A methionine, flexible and oily, sits on a helix of this binding site, among leucines and alanines, with an aspartate and an arginine supplying charge nearby. The target is an excisionase-family DNA binding domain-containing protein from Streptosporangiaceae, and its partner is an 88-residue helical minibinder. Nothing here is measured: all structures and binding effects are computational predictions.

The target sequence: MRLPERATMTVTETARILGIHRDTAYDAVRRGDLPAIRVGRAILVPTALLAAMLGLPAPGAGDVAPP

The starting design: MSSRRKISERELVEFVRKNFTMIMNFAKRAKESGMSIDPEEVARNLRKNPEAFAAGVKVVVEASGYEVDEESEEELRRLVKEEIERLQ

The two are predicted to dock like this:
Amino acid sequence: MRLPERATMTVTETARILGIHRDTAYDAVRRGDLPAIRVGRAILVPTALLAAMLGLPAPGAGDVAPP
Amino acid sequence: MSSRRKISERELVEFVRKNFTMIMNFAKRAKESGMSIDPEEVARNLRKNPEAFAAGVKVVVEASGYEVDEESEEELRRLVKEEIERLQ
Repeated sequence: MRLPERATMTVTETARILGIHRDTAYDAVRRGDLPAIRVGRAILVPTALLAAMLGLPAPGAGDVAPP
Repeated sequence: MSSRRKISERELVEFVRKNFTMIMNFAKRAKESGMSIDPEEVARNLRKNPEAFAAGVKVVVEASGYEVDEESEEELRRLVKEEIERLQ
């Protein structure tokens, strides 16, 4: 499985990759166990951190402020 | 034009340690929930490719309003390797 080439992913996308329910992923963000950033009203997970956890290729470090 | 405050070494250490702890806690709880990811596997992945973790922390730092210039990025890579080394 490959992660998106975007610098960030939605919590829903992250949940799908991890094989957990969306609500479980949101709870992990709220607890501070799943790294996330807030961009406007969006909660996003840095793709490279997920790649690091899973041992997958990381996208380049470039995009920090998705639209 | 994104002239944000340059991150200090102390602040950078805090970001690295916080995100490292978050990931390891996530892996621990995921294993307890029966997922196929566990802290030993995550630690192995981090040691294999510390640059992925560094790239991810940079995103968090920049999203927090800091500028990460070349000097700070080099320091970030060094701090990441040090933190991962402590897992051993």

That methionine is target M53, met at the start by binder residues I23 and F26 from helix 1, and V42 and N45 from helix 2. The binder's helix 3 lies against target I37, P46, L49 and A52. Below, residues belong to the binder unless marked as the target's.

Round 1 makes I23L in helix 1 and D38S in a loop, and the modelled interface improves. Leucine keeps isoleucine's contacts with target P35 and M53 but leaves target L49, while M22 loses target D33. Position 38 has no steady contact either way. The contacts don't explain the gain, and neither mutation can take sole credit. Both carry forward into the best design so far.

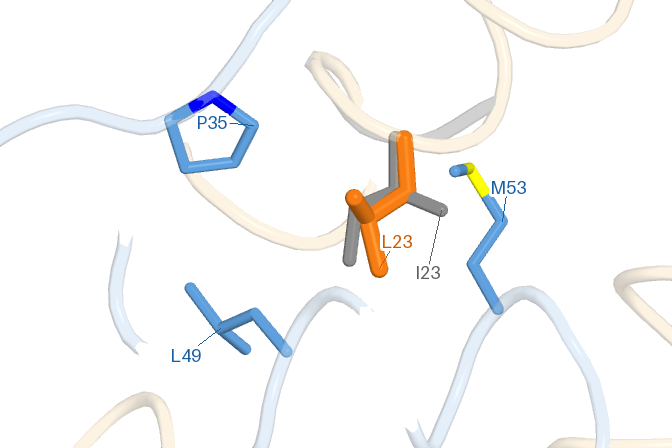
I23L beside target P35, L49 and M53, with the old side chain gray, the new one orange and target residues blue. Each close-up shows one of several predicted models, with close polar atoms joined by dashes; the text counts only contacts that most of the models share.

In round 2, M22L in helix 1 and F53Y in helix 3 are predicted to be very harmful together. Position 22 still touches target G32 and P35, and position 53 still rests on target L49. Tyrosine's hydroxyl may be unwelcome beside that greasy leucine, but the unchanged contacts identify no culprit.

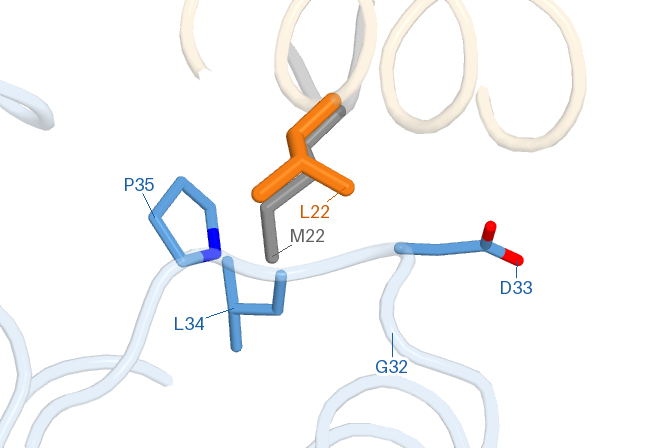
M22L next to target G32, D33, L34 and P35.

Round 3 pairs F26W with V42L, and the modelled interface deteriorates sharply. F26 nestles among target L18, A28, D33, L34 and M53; tryptophan loses target A28 from that set. On helix 2, leucine meets target M53 as valine does. Both side chains grow beside the same methionine, so crowding is plausible.

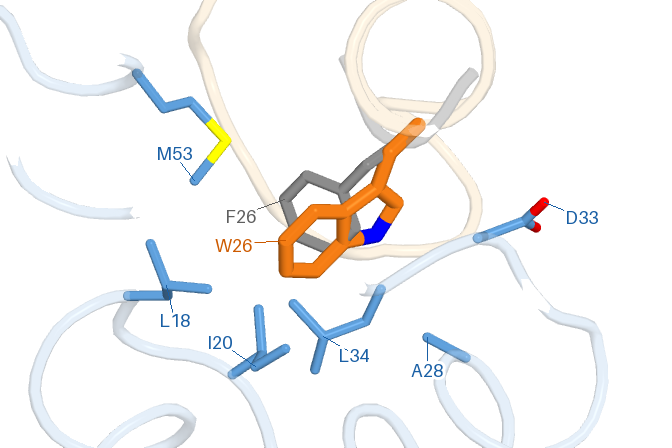
F26W among target L18, A28, D33, L34 and M53.

F53W and V60I, both in helix 3, are predicted to be harmless in round 4, though no help. Tryptophan trades a steady contact with target L49 for glancing ones with target L49 and A52, and position 60 shifts from target I37 to target P46. Meanwhile N19 gains target L49 and M22 regains target D33. Gains and losses may cancel, and neither mutation is kept.

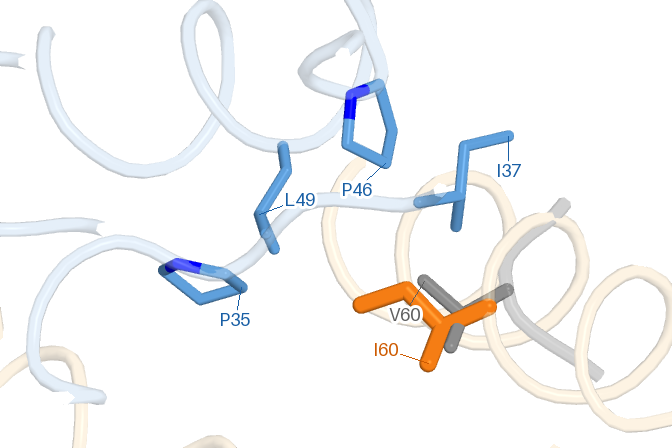
V60I with target P35, I37, P46 and L49.

With R29M in helix 1 and R78K in helix 4, round 5 sees the modelled interface deteriorate. R29 forms a salt bridge with target D33, despite lying against the like-charged target R31. Methionine gives up the bridge and only grazes that arginine. Since position 78 has no steady contact, the lost charge pair is the likelier cause, though it is not tested alone.

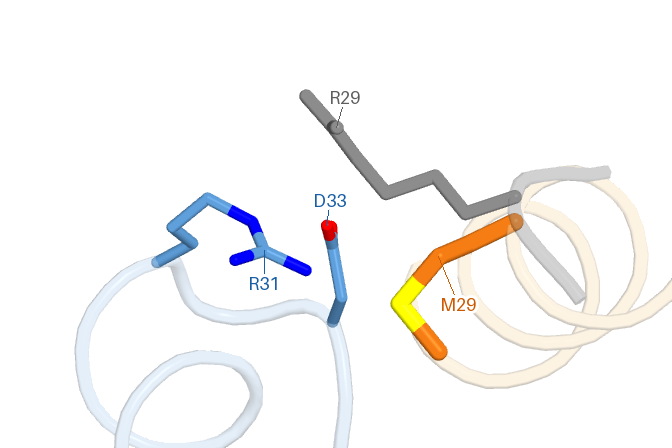
R29M near target R31 and D33.

Round 6 tries the loop mutation N49Q, which leaves the modelled interface about the same. Asparagine makes no lasting contact, and the slightly longer glutamine only brushes target L56, P57, A58 and A61. Such light touches apparently add little, and N49 stays.

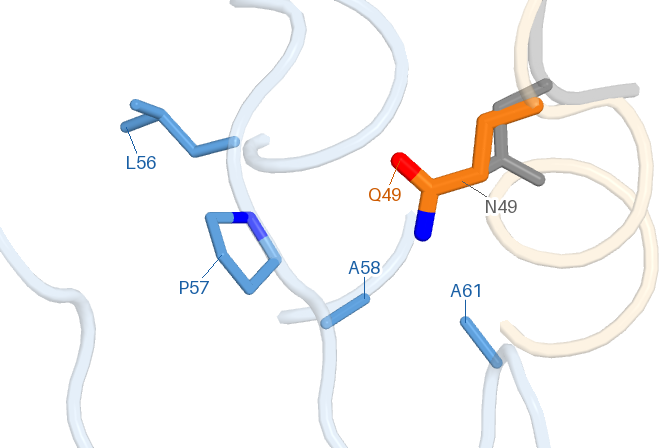
N49Q alongside target L56, P57, A58 and A61.

Round 7 combines N19F in helix 1 with I37R in a loop, a pair predicted to be strongly harmful. Phenylalanine firms up faint contacts with target P35 and L49, and arginine keeps isoleucine's contact with target L54. Elsewhere, M35 loses target L18, and target P46 passes from V59 to V60. Placing a charge against a leucine may cost more than the new ring earns.

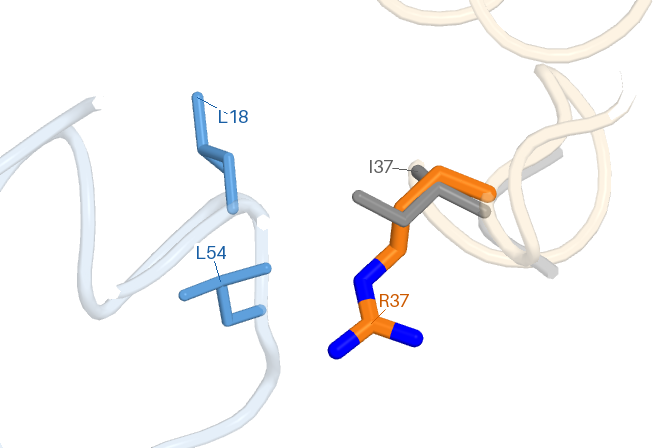
Binder mutation I37R beside target L18 and L54.

E9R, in helix 1, is predicted to be harmless in round 8. Neither side chain holds a contact with the target, which probably explains why even a charge reversal makes no real difference. The mutation is not kept.

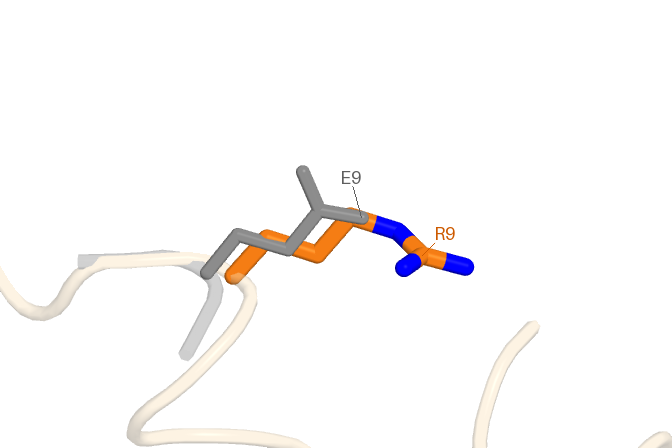
E9R, with no target residue close enough to draw.

Round 9 brings F26Y in helix 1 and A63V in helix 3, and the modelled interface deteriorates badly. Tyrosine keeps all of phenylalanine's partners, valine touches target I37 as alanine does, and V60 gains target P46. These contacts don't account for the loss. A hydroxyl in a mostly nonpolar pocket could be responsible, as could a branched valine, which suits a helix less well than alanine.

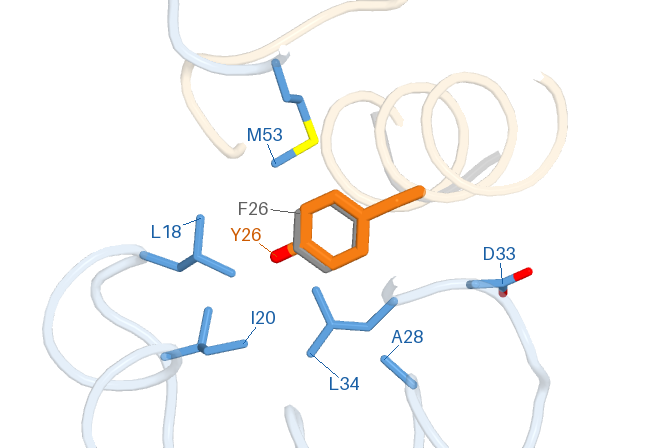
F26Y surrounded by target L18, A28, D33, L34 and M53.

Round 10 takes M22L by itself, and it is predicted to be harmful. Leucine retains target G32 and P35 and adds target D33, which R29 now also leans against. More contact is evidently no guarantee of a better fit; perhaps unbranched methionine follows this target loop more comfortably. The loss is smaller than in round 2, suggesting that F53Y adds to the damage there.

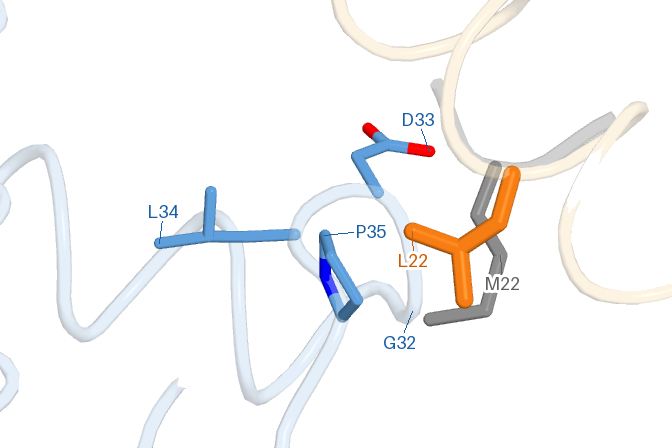
M22L against the target stretch from G32 to P35.

In round 11 the mutation is F20L, in helix 1, and the modelled interface improves. Neither residue touches the target steadily, so the contacts offer no explanation. The smaller side chain might help the binder's own helices settle together. F20L joins I23L and D38S in the best design so far.

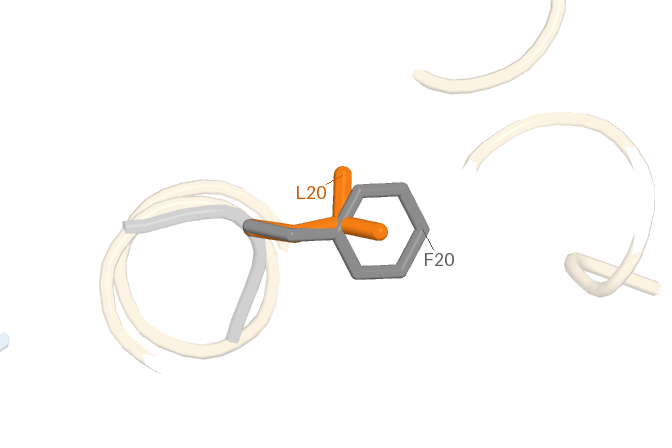
F20L, with no target residue near enough to appear.

Round 12 introduces L23W in helix 1 and G56M in helix 3, which together are predicted to be severely harmful. Beforehand, L23 rests on target P35 and M53, while G56 skims target P46, A48 and L49. Afterwards, the binder cannot be placed reliably on the target. Both mutations add considerable bulk where there may be little room.

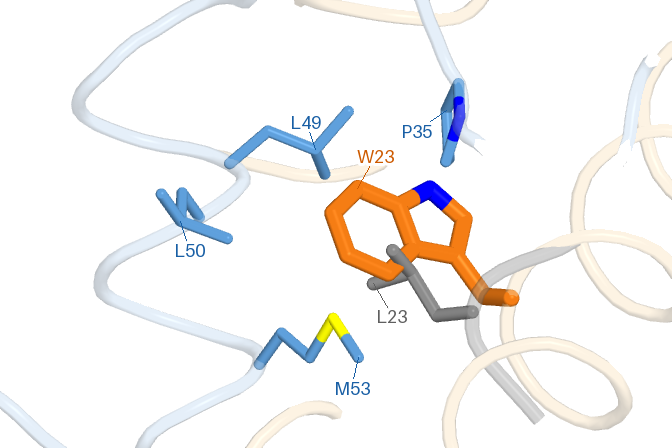
L23W with target P35, L49, L50 and M53.

M22N and G56A follow in round 13, and the modelled interface deteriorates steeply. Asparagine makes a hydrogen bond to the backbone of target G32 and stays against target D33, but loses target P35. Alanine turns glycine's faint contacts with target A48 and L49 into firm ones. L23 also slides from target P35 to target L49, and V60 leaves target I37. The local gains may come at the price of the wider fit.

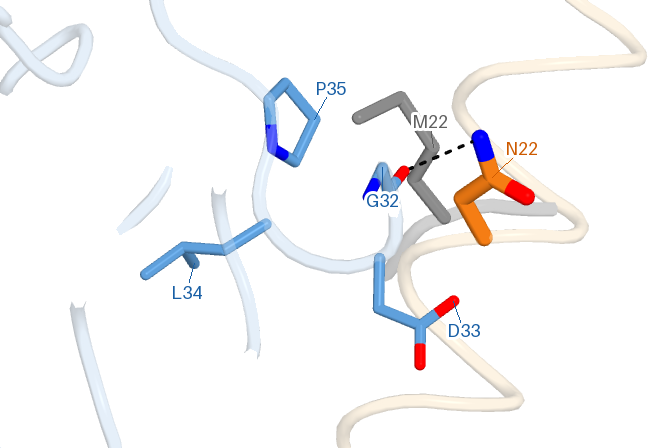
M22N beside target G32, D33, L34 and P35.

Round 14 tests S64N in helix 3, and the modelled interface is essentially unchanged. One small polar residue replaces another, and neither engages the target in a lasting way. Serine stays.

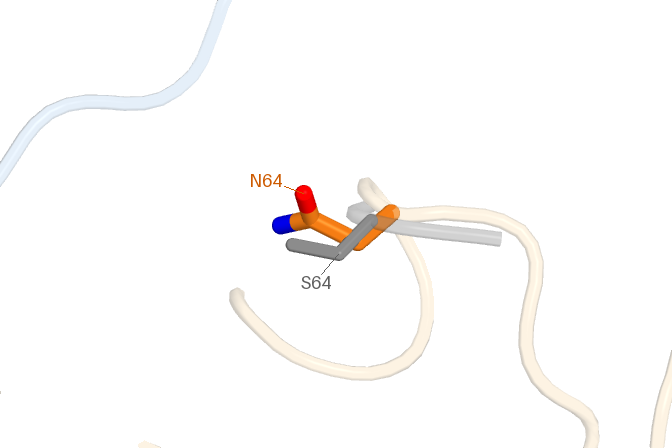
S64N, with no target residue within drawing range.

The round 15 pair, R29I in helix 1 and V60F in helix 3, is predicted to be harmful. Isoleucine touches target D33 but cannot form arginine's salt bridge. Phenylalanine keeps target I37 and extends to target P35 and A36. Around them, F26 and S33 gain target I20 as M35 loses it, L23 leaves target P35, and F26 leaves target D33. The missing bridge echoes round 5, though the reshuffling could matter too.

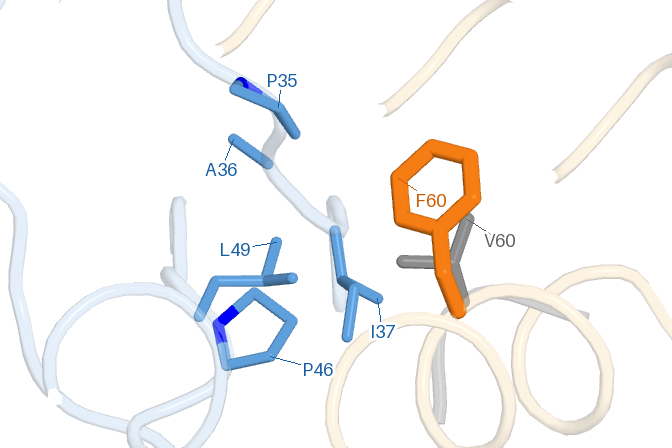
V60F near target P35, A36, I37, P46 and L49.

Round 16 puts L23E together with R29I, and the modelled interface deteriorates. Glutamate abandons target P35 and M53 for target L49, the salt bridge to target D33 disappears, and target I20 again passes from M35 to F26. Helix 1 now has a charge facing a nonpolar patch and a hydrocarbon facing an acid, and either mismatch could contribute.

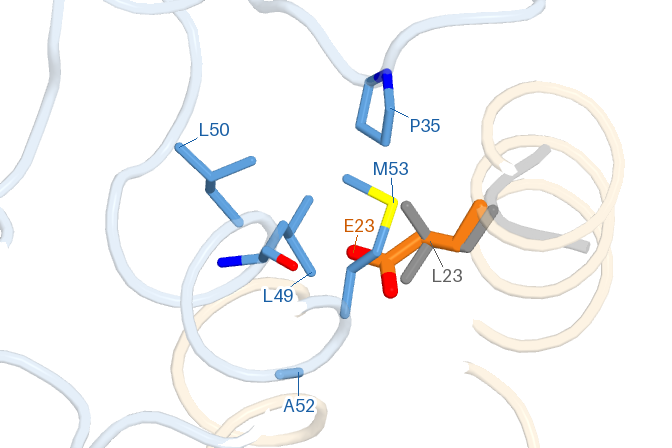
L23E among target P35, L49, L50, A52 and M53.

For round 17, F26D and V60I are predicted to be very harmful. The old contacts, F26 in its pocket and V60 on target I37, give way to a complex too uncertain to interpret. V60I is tolerated alongside F53W in round 4, so suspicion falls on aspartate, which is short, charged and poorly suited to replacing a ring among leucines and methionine.

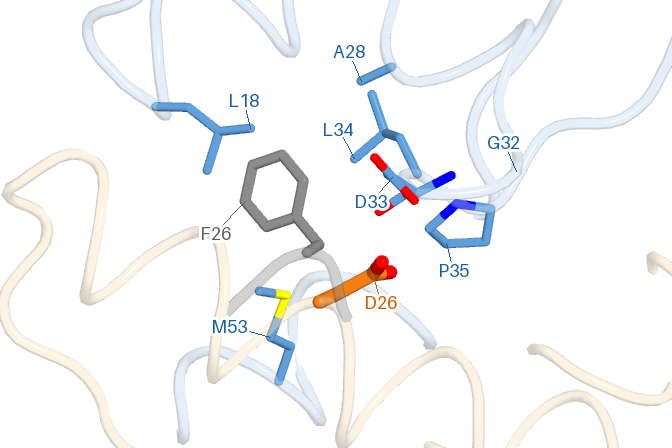
F26D with target L18, A28, D33, L34 and M53.

Round 18 combines L23E and F26M in helix 1, and the modelled interface deteriorates greatly. Glutamate again swaps target P35 and M53 for target L49. Methionine holds target A28, D33 and M53 but misses target L18 and L34, while F53 gains target A52. An oily chain may not fill the pocket as the ring does, although its effect cannot be separated from glutamate's.

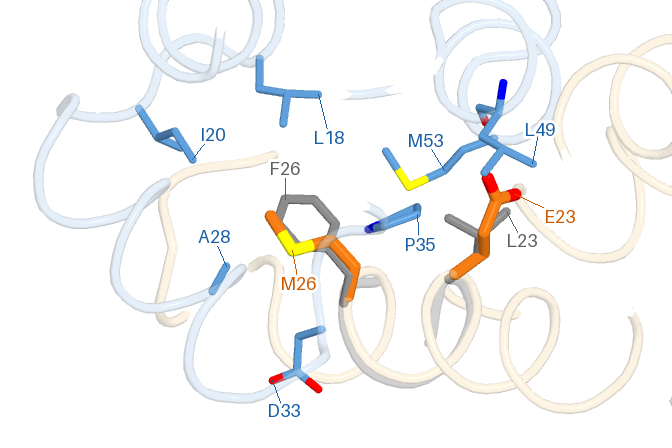
F26M and L23E amid target L18, A28, D33, P35, L49 and M53.

The best design overall comes from round 11 and carries F20L, I23L and D38S. Its interface is confidently modelled and predicted to be far better than the starting one.

Its sequence: MSSRRKISERELVEFVRKNLTMLMNFAKRAKESGMSISPEEVARNLRKNPEAFAAGVKVVVEASGYEVDEESEEELRRLVKEEIERLQ

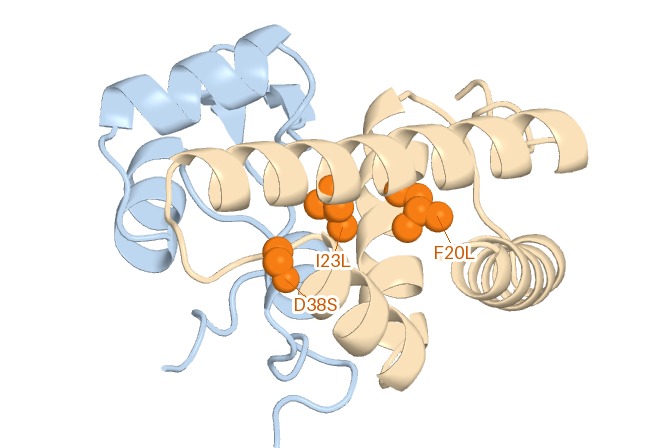
The whole final complex, with the target pale blue, the binder pale orange and side chains that differ from the start as orange spheres.

What the predictions favor against this target is a closely fitted, mostly nonpolar face. On helix 1, that means phenylalanine at 26 among target L18, A28, L34 and M53, leucine at 23 against target P35 and M53, methionine at 22 along the target loop from G32 to P35, and arginine at 29 to pair with target D33. Of these, only position 22 is tested alone; the other preferences are inferred from paired mutations.

Around that core, the favored design keeps hydrophobic M35 and I37 against target L18, I20 and L54, V42 on target M53, and N45 hydrogen-bonded to that methionine's backbone. L46 and A52 cover target A52, F53 meets target L49, and the modest side chains V59, V60 and A63 cover target P46 and I37. Positions without steady contacts also deserve a look, as leucine at 20 shows.

The predictions argue against replacing the ring at 26, giving up the salt bridge, putting charge at 23 or 37, or adding bulk at 23 and 56 together. A new contact or hydrogen bond is not enough by itself: several designs gain one and still have a poorer modelled interface.